Fitting an antibody Fv to a bacterial tautomerase

A lysine stood out on the target, a bacterial tautomerase, projecting from a glycine-rich loop to meet both chains of the starting antibody Fv. Every structure and outcome described here came from prediction, and none from measurement.

Target sequence: MPIITIRLAKGRSVEQKRDLARAITNTVVEKLDVNPEWVTVLFDEFDRENWATAGELHSDKYGKGFGKIGSQEYPK

Starting Fv: VH: QVQLVQSGAEVKKPGASVKVSCKASGYTFTNYVMQWVRQAPGQGLEWMGEIDPAIGETEYTENFKDRVTMTRDTSTSTVYMELSSLRSEDTAVYYCAREIEDYRFLRYYPVWGQGTLVTVSS VL: DIQMTQSPSSLSASVGDRVTITCGASENVKKFANWYQQKPGKAPKLLIYGASNLEDGVPSRFSGSGSGTDFTLTISSLQPEDFATYYCQNVFSKVDTFGQGTKVEIK

Predicted starting complex, target first:
Amino acid sequence: MPIITIRLAKGRSVEQKRDLARAITNTVVEKLDVNPEWVTVLFDEFDRENWATAGELHSDKYGKGFGKIGSQEYPK
Amino acid sequence: QVQLVQSGAEVKKPGASVKVSCKASGYTFTNYVMQWVRQAPGQGLEWMGEIDPAIGETEYTENFKDRVTMTRDTSTSTVYMELSSLRSEDTAVYYCAREIEDYRFLRYYPVWGQGTLVTVSS
Amino acid sequence: DIQMTQSPSSLSASVGDRVTITCGASENVKKFANWYQQKPGKAPKLLIYGASNLEDGVPSRFSGSGSGTDFTLTISSLQPEDFATYYCQNVFSKVDTFGQGTKVEIK
Repeated sequence: MPIITIRLAKGRSVEQKRDLARAITNTVVEKLDVNPEWVTVLFDEFDRENWATAGELHSDKYGKGFGKIGSQEYPK
Repeated sequence: QVQLVQSGAEVKKPGASVKVSCKASGYTFTNYVMQWVRQAPGQGLEWMGEIDPAIGETEYTENFKDRVTMTRDTSTSTVYMELSSLRSEDTAVYYCAREIEDYRFLRYYPVWGQGTLVTVSS
Repeated sequence: DIQMTQSPSSLSASVGDRVTITCGASENVKKFANWYQQKPGKAPKLLIYGASNLEDGVPSRFSGSGSGTDFTLTISSLQPEDFATYYCQNVFSKVDTFGQGTKVEIK
């Protein structure tokens, strides 16, 4: 029974999460040759008060935010 | 072509409610938080609150939290701001604005609606 | 709530003058402050975001600087179309607080 846990910033829509869960499930079924009913996808969503890097909470580091960083803005 | 088109001007009596709409076009509606800002005649900008249209979550300033309700309709890409128990000091232009949150975590309002004048008079 | 206090409240200047407007935050907002221009009867227009980044399409005579609690908007050579009111904004706290505005009049 494959279990995939996705940890991400809070703010994604139910529609986005539904689409992602379906896509991941299809990939796992294809690559591992398992029954789709055996695949579990879990979403762990974090506010900035529950996310820290280098010992600093993201709420202290960046202030208010909603995880709306646009997918079309990918500078390297 | 990112555009925010607000509903027309309204005249209300004290104690009534008003609901202002803001229809978005030219972008993915649920990817950006919508802000509401008002401006009384001859006065500055006053932040009222915001709505995350992806999940329907809102944040309101303390001054308005008991009288304001912000909602959205994802099927029409429209946000609504309803202000109840209107007073004469609520006479203002009400703006919606689309927020950007970029990869550097910067937040700013590059696109604004045209504004909706709400006049509260006896 | 973080207060944003602008100075001066108003000023008069001639075309070609260098204009400086300041904004003080009551608490450290790091770089998370913006500047807007508003002309009478129009919606605000974004000029500067993240203290110092020039919004696309804004003339290069506009610049922003500062961090923490002290922010500055500078117009290097005032033009007739720069007659407007200017607002700073905090976007670090839960409430996106605006300054009270600085009205710039052309002599």

Numbering runs sequentially along each chain. That lysine, target Lys64, formed salt bridges with heavy-chain Glu50 and light-chain Asp96. Nearby, target Tyr62 lay against heavy-chain Phe105 and light-chain Phe32 and Phe92. Each step was compared with the reference, the best design up to then, and its replacements were kept only if it became the new reference.

Following heavy-chain Val33Leu and Phe105Ile with light-chain Phe92Tyr, the complex was predicted to be less stable. Val33 had touched target Phe66 and Lys68, and both phenylalanines had met target Tyr62. The variant could not be placed reliably, and the blame could not be divided among the replacements.

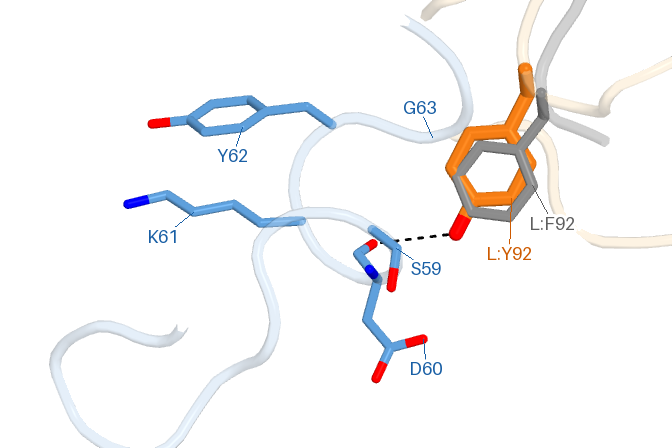
Light-chain Phe92Tyr beside target Ser59 to Gly63, with the old side chain gray, the new one orange and target residues blue. The close-ups each come from a single predicted structure, whose polar contacts are dashed; the description keeps to bonds found in a majority of the models.

With heavy-chain Ile100Asn applied, predicted binding was greatly reduced. This CDR-H3 isoleucine had no steady target contact, yet the model lost confidence in the pose. The contacts offered no explanation.

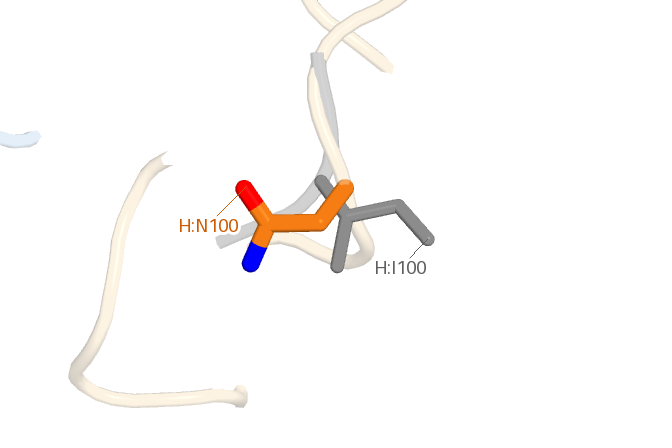
Heavy-chain Ile100Asn laid onto the earlier pose, with no target residue close enough to draw.

For heavy-chain Gly56Asp with light-chain Asn53Lys, computed affinity improved on the reference. Neither position, in CDR-H2 and CDR-L2 respectively, held the target before or after. Elsewhere, heavy-chain Ile55 reached target Gly11, and light-chain Lys30 gained a hydrogen bond to the backbone of target Lys61. The benefit seemed indirect, and both replacements were carried forward.

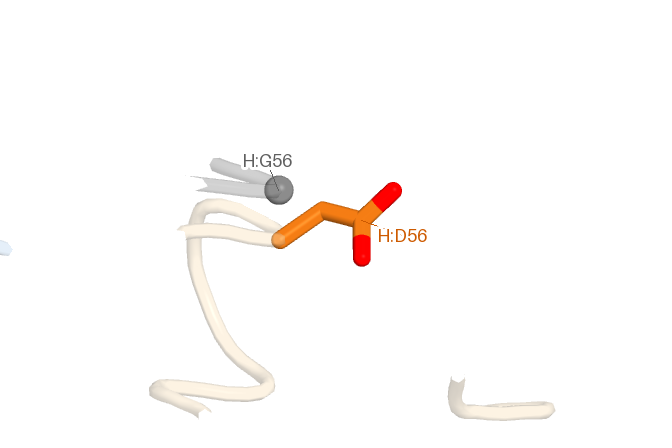
Heavy-chain Gly56Asp, with no target residue within drawing range.

Following heavy-chain Ile100Asn on this new reference, the modelled complex was far less stable. The isoleucine had only grazed target Gln72, and the asparagine variant again had no dependable pose. Perhaps the hydrophobic side chain supported the loop in these designs.

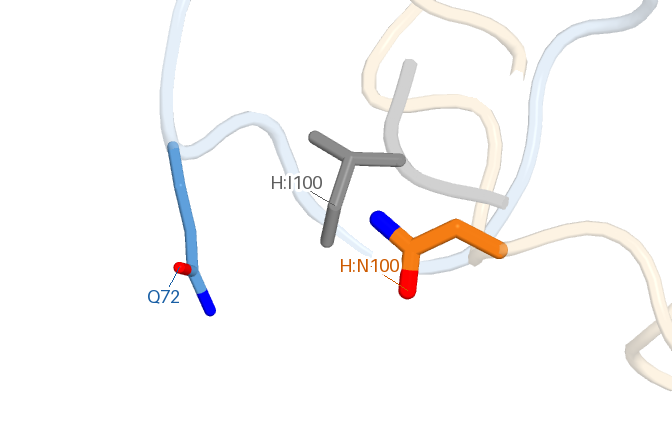
Heavy-chain Ile100Asn near target Gln72.

With heavy-chain Asp102Phe applied, expected binding was sharply reduced. The CDR-H3 aspartate had just brushed target Ile69, and the variant's placement was uncertain. Exchanging a small charged side chain for a bulky ring may have disturbed the loop.

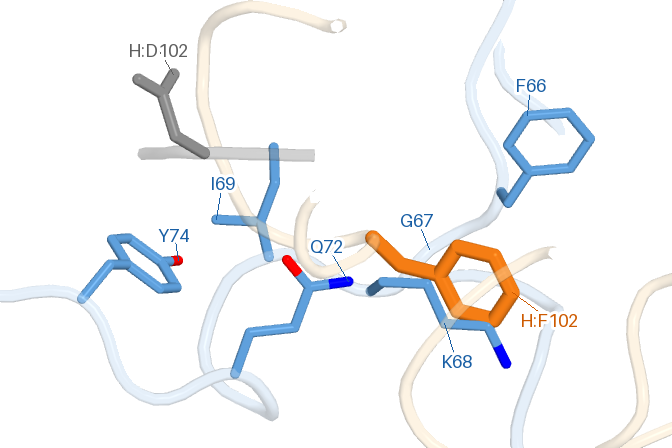
Heavy-chain Asp102Phe laid onto the earlier pose, with target Phe66 to Ile69, Gln72 and Tyr74.

For heavy-chain Glu101Tyr and Tyr103Arg with light-chain Phe92Tyr, predicted affinity declined steeply. Glu101 had formed a salt bridge with target Arg48 and hydrogen bonds to the backbone of target Phe66 and Lys68, while Tyr103 had rested on target Tyr74. No trustworthy pose remained. Losing the glutamate's charge was a plausible cause, although this step did not isolate it.

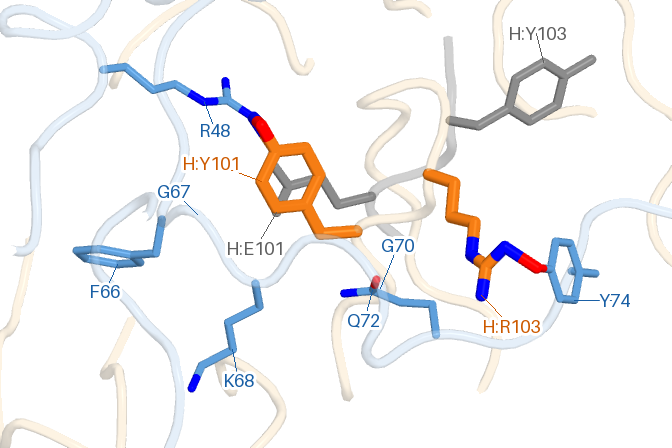
Heavy-chain Glu101Tyr and Tyr103Arg, with target residues including Arg48, Phe66, Lys68 and Tyr74.

Following heavy-chain Asp52Asn, Arg98Phe and Ile100Asn, the complex was predicted to be more stable. In CDR-H2, Asn52 traded the aspartate's salt bridge with target Lys68 for a hydrogen bond and also met target Phe66. In CDR-H3, Phe98 and Asn100 both settled against target Tyr74, where their predecessors had made little or no target contact. Heavy-chain Tyr32 joined them, and heavy-chain Val2 and Tyr27 reached target Pro75, though some contacts elsewhere were lost. Enclosing these rings in the target's tail probably helped. All three replacements were kept, including Ile100Asn, so a replacement that failed alone could belong to a favorable combination.

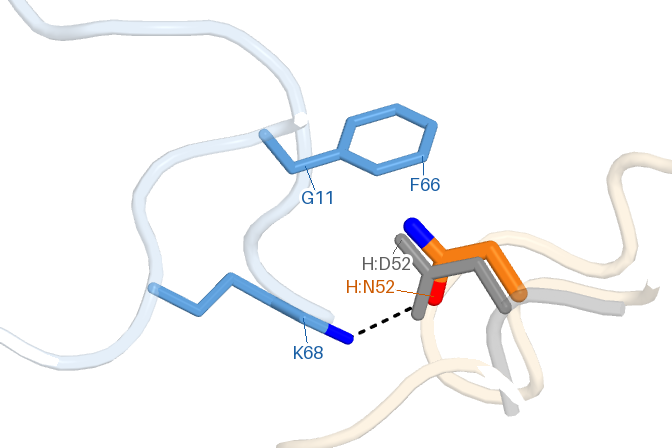
Heavy-chain Asp52Asn with target Gly11, Phe66 and Lys68.

With heavy-chain Phe98Val applied, predicted binding was reduced. Valine scarcely reached target Tyr74, and light-chain Glu55 lost its hydrogen bond to that residue, although heavy-chain Tyr32 gained one to its backbone. Hydrophobicity alone was apparently insufficient without the ring's reach.

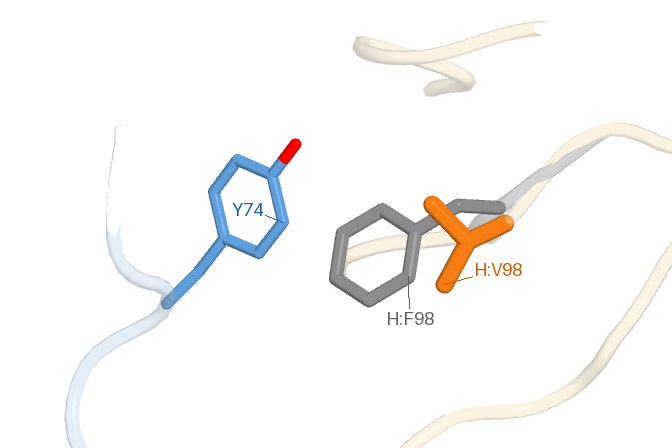
Heavy-chain Phe98Val beside target Tyr74.

For heavy-chain Tyr32Lys, computed affinity fell far below the reference. The CDR-H1 tyrosine had lain against target Tyr74, whereas lysine found no lasting partner. Heavy-chain Glu101 also lost its hydrogen bond to the backbone of target Phe66. A flexible, charged side chain seemed a poor substitute for an aromatic wall.

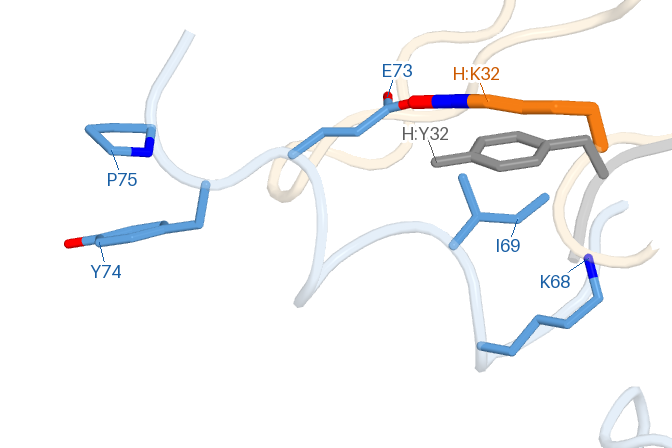
Heavy-chain Tyr32Lys with target Lys68, Ile69 and Glu73 to Pro75.

Following heavy-chain Glu50Tyr, the modelled complex was less stable. The CDR-H2 glutamate had lain alongside target Lys64 and paired with its charge, while tyrosine touched target Phe66 instead. The new aromatic contact apparently did not repay the lost salt bridge.

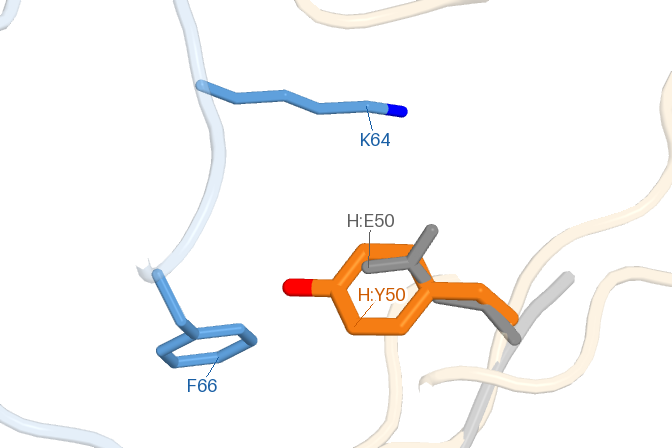
Heavy-chain Glu50Tyr with target Lys64 and Phe66.

With heavy-chain Gly26Ile and Phe98Met applied, expected binding was greatly reduced. Gly26 in CDR-H1 had skimmed target Pro75 and Phe98 had pressed against target Tyr74, but neither new residue kept a steady contact. The pose shifted, and heavy-chain Val2, Tyr27 and Tyr32 lost contacts with the tail. Either replacement could have contributed.

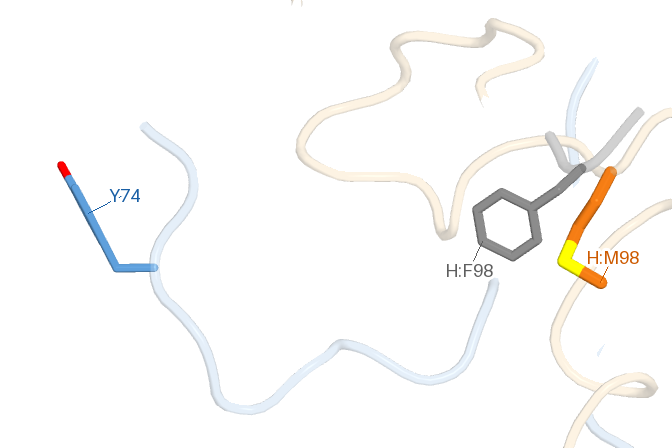
Heavy-chain Phe98Met near target Tyr74.

For heavy-chain Glu50Leu and Asp102Val with light-chain Phe92Val, predicted affinity dropped sharply. The replacements removed a salt bridge to target Lys64, a glancing contact with target Gly70 and a ring beside target Tyr62. The model could not settle on a pose, and their separate costs remained unknown.

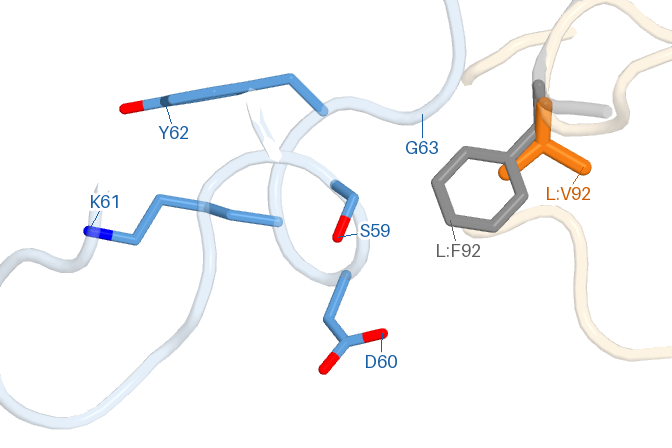
Light-chain Phe92Val laid onto the earlier pose, with target Ser59 to Gly63.

Following heavy-chain Tyr108Phe, the complex was computed to be less stable. Removing the hydroxyl from this CDR-H3 residue ended a marginal contact with target Tyr74. So small a change in contacts did not clearly account for the result.

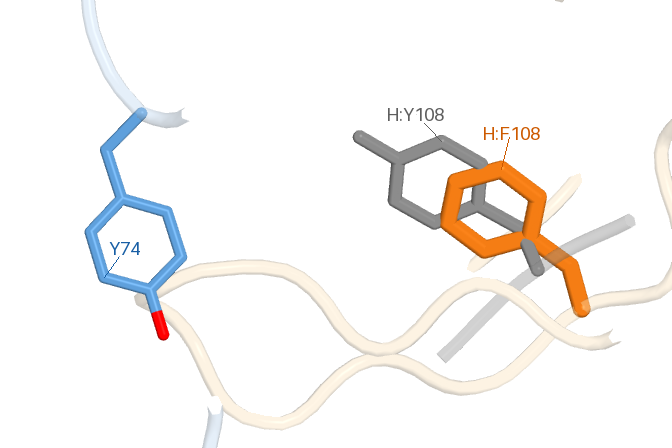
Heavy-chain Tyr108Phe near target Tyr74.

With heavy-chain Pro110Tyr and light-chain Phe32Leu applied, predicted binding was much reduced. The CDR-H3 proline had sat against target Tyr74, whereas tyrosine met target Pro75. In CDR-L1, leucine only brushed target Tyr62 and Gly63, where phenylalanine had made firm contact with Tyr62. Both target tyrosines lost a close partner, so either loss might have mattered.

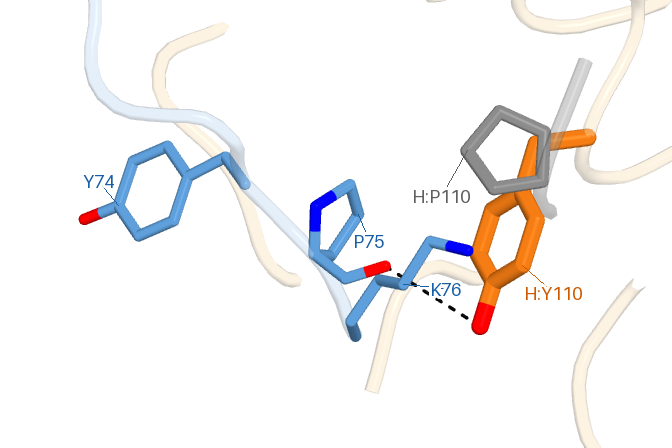
Heavy-chain Pro110Tyr with target Tyr74, Pro75 and Lys76.

For light-chain Phe92Gln, modelled affinity declined steeply from the reference. This CDR-L3 position kept its backbone hydrogen bond with target Lys64, and glutamine added hydrogen bonds to the backbone of target Ser59 and Asp60. However, the ring's contact with target Tyr62 and Gly63 disappeared. Polar groups must give up water to bond at an interface, which may be why the new bonds did not compensate.

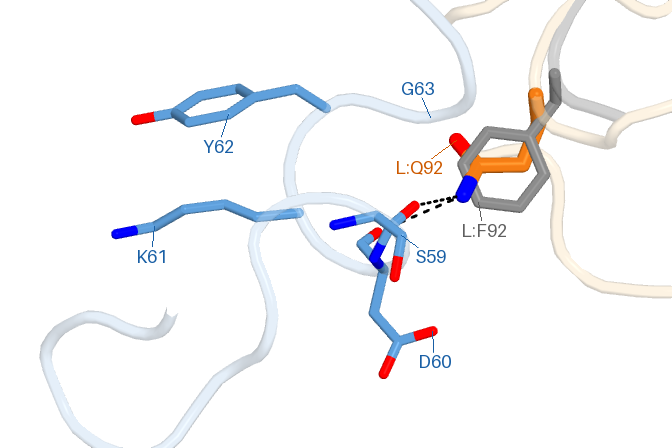
Light-chain Phe92Gln with target Ser59 to Gly63.

Following heavy-chain Glu101Tyr and Tyr103Asp, the predicted complex was far less stable. Tyr101 still touched target Gly67 but lacked the glutamate's salt bridge to target Arg48 and its hydrogen bonds to the backbone of target Phe66 and Gly67. Asp103 lost the tyrosine's hold on target Gly70. A carboxylate suits an arginine and backbone amides well, but the cost of removing Glu101 was again inseparable from the accompanying change.

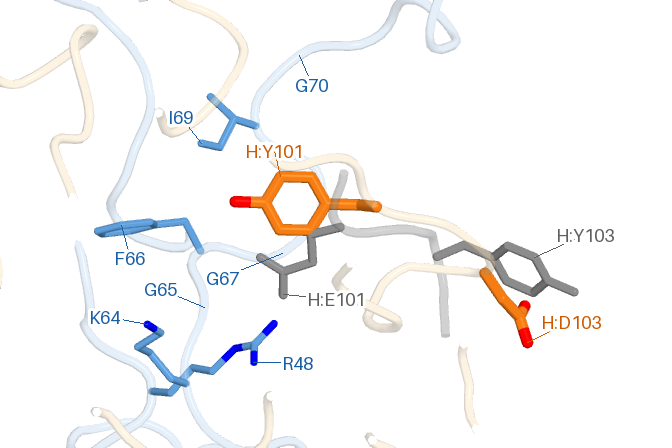
Heavy-chain Glu101Tyr and Tyr103Asp, with target residues including Arg48, Phe66, Gly67 and Gly70.

With heavy-chain Arg104Asp applied, predicted binding was enhanced, and the replacement was kept. Neither side chain at this CDR-H3 position held the target. Heavy-chain Tyr103 gained contact with target Lys68, and heavy-chain Ile55 with target Lys10, though the latter had also appeared in poorer variants. Reversing the charge may have suited this lysine-rich site from a distance.

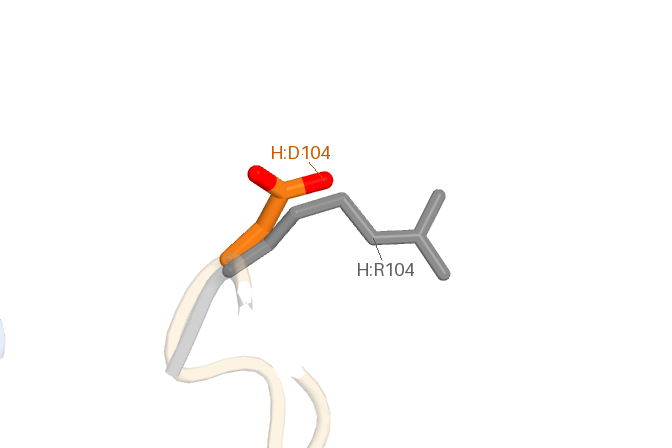
Heavy-chain Arg104Asp, with no target residue near enough to show.

For heavy-chain Gly26Thr, computed affinity fell far short of the reference. The glycine's light touch on target Pro75 vanished, and heavy-chain Val2 and Phe98 lost contact with target Tyr74. As with isoleucine earlier, a branched side chain may have crowded the site or prevented a backbone shape that glycine allowed.

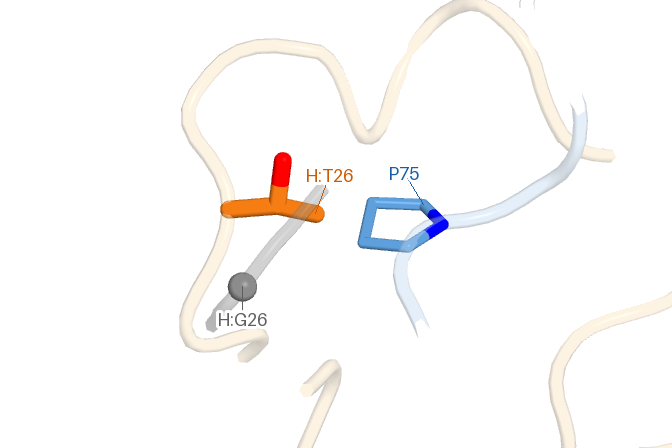
Heavy-chain Gly26Thr near target Pro75.

The best design overall was the reference established by Arg104Asp. It carried heavy-chain Asp52Asn, Gly56Asp, Arg98Phe, Ile100Asn and Arg104Asp, together with light-chain Asn53Lys. It was predicted to bind far better than the starting Fv, and its interface was modelled with confidence.

Final Fv: VH: QVQLVQSGAEVKKPGASVKVSCKASGYTFTNYVMQWVRQAPGQGLEWMGEINPAIDETEYTENFKDRVTMTRDTSTSTVYMELSSLRSEDTAVYYCAFENEDYDFLRYYPVWGQGTLVTVSS VL: DIQMTQSPSSLSASVGDRVTITCGASENVKKFANWYQQKPGKAPKLLIYGASKLEDGVPSRFSGSGSGTDFTLTISSLQPEDFATYYCQNVFSKVDTFGQGTKVEIK

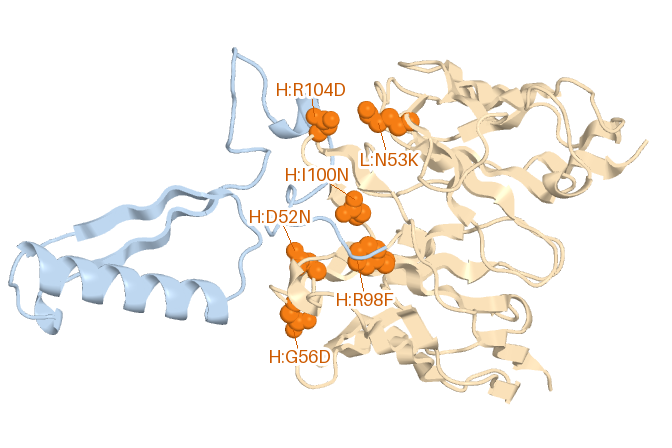
The whole final complex, with the target pale blue, the binder pale orange and side chains that differ from the start as orange spheres.

For this target, the predictions favored acidic partners for its basic residues: heavy-chain Glu50 and light-chain Asp96 at target Lys64, heavy-chain Glu101 at target Arg48 and the glycine-rich loop, and heavy-chain Glu57 at target Lys10. Of these, only Glu50 was tested alone. They also favored rings around the target's tyrosines, with light-chain Phe32 and Phe92 and heavy-chain Phe105 at target Tyr62, and heavy-chain Tyr32, Phe98 and Pro110 at target Tyr74. Away from close contact, heavy-chain position 26 did best as glycine, 104 as aspartate and 108 as tyrosine.

The predictions argued against exchanging those rings for smaller or polar side chains, giving up the salt bridge from heavy-chain Glu50, or putting a bulky ring at heavy-chain position 102. Asparagine at heavy-chain position 100 was favored only in the company of Asn52 and Phe98.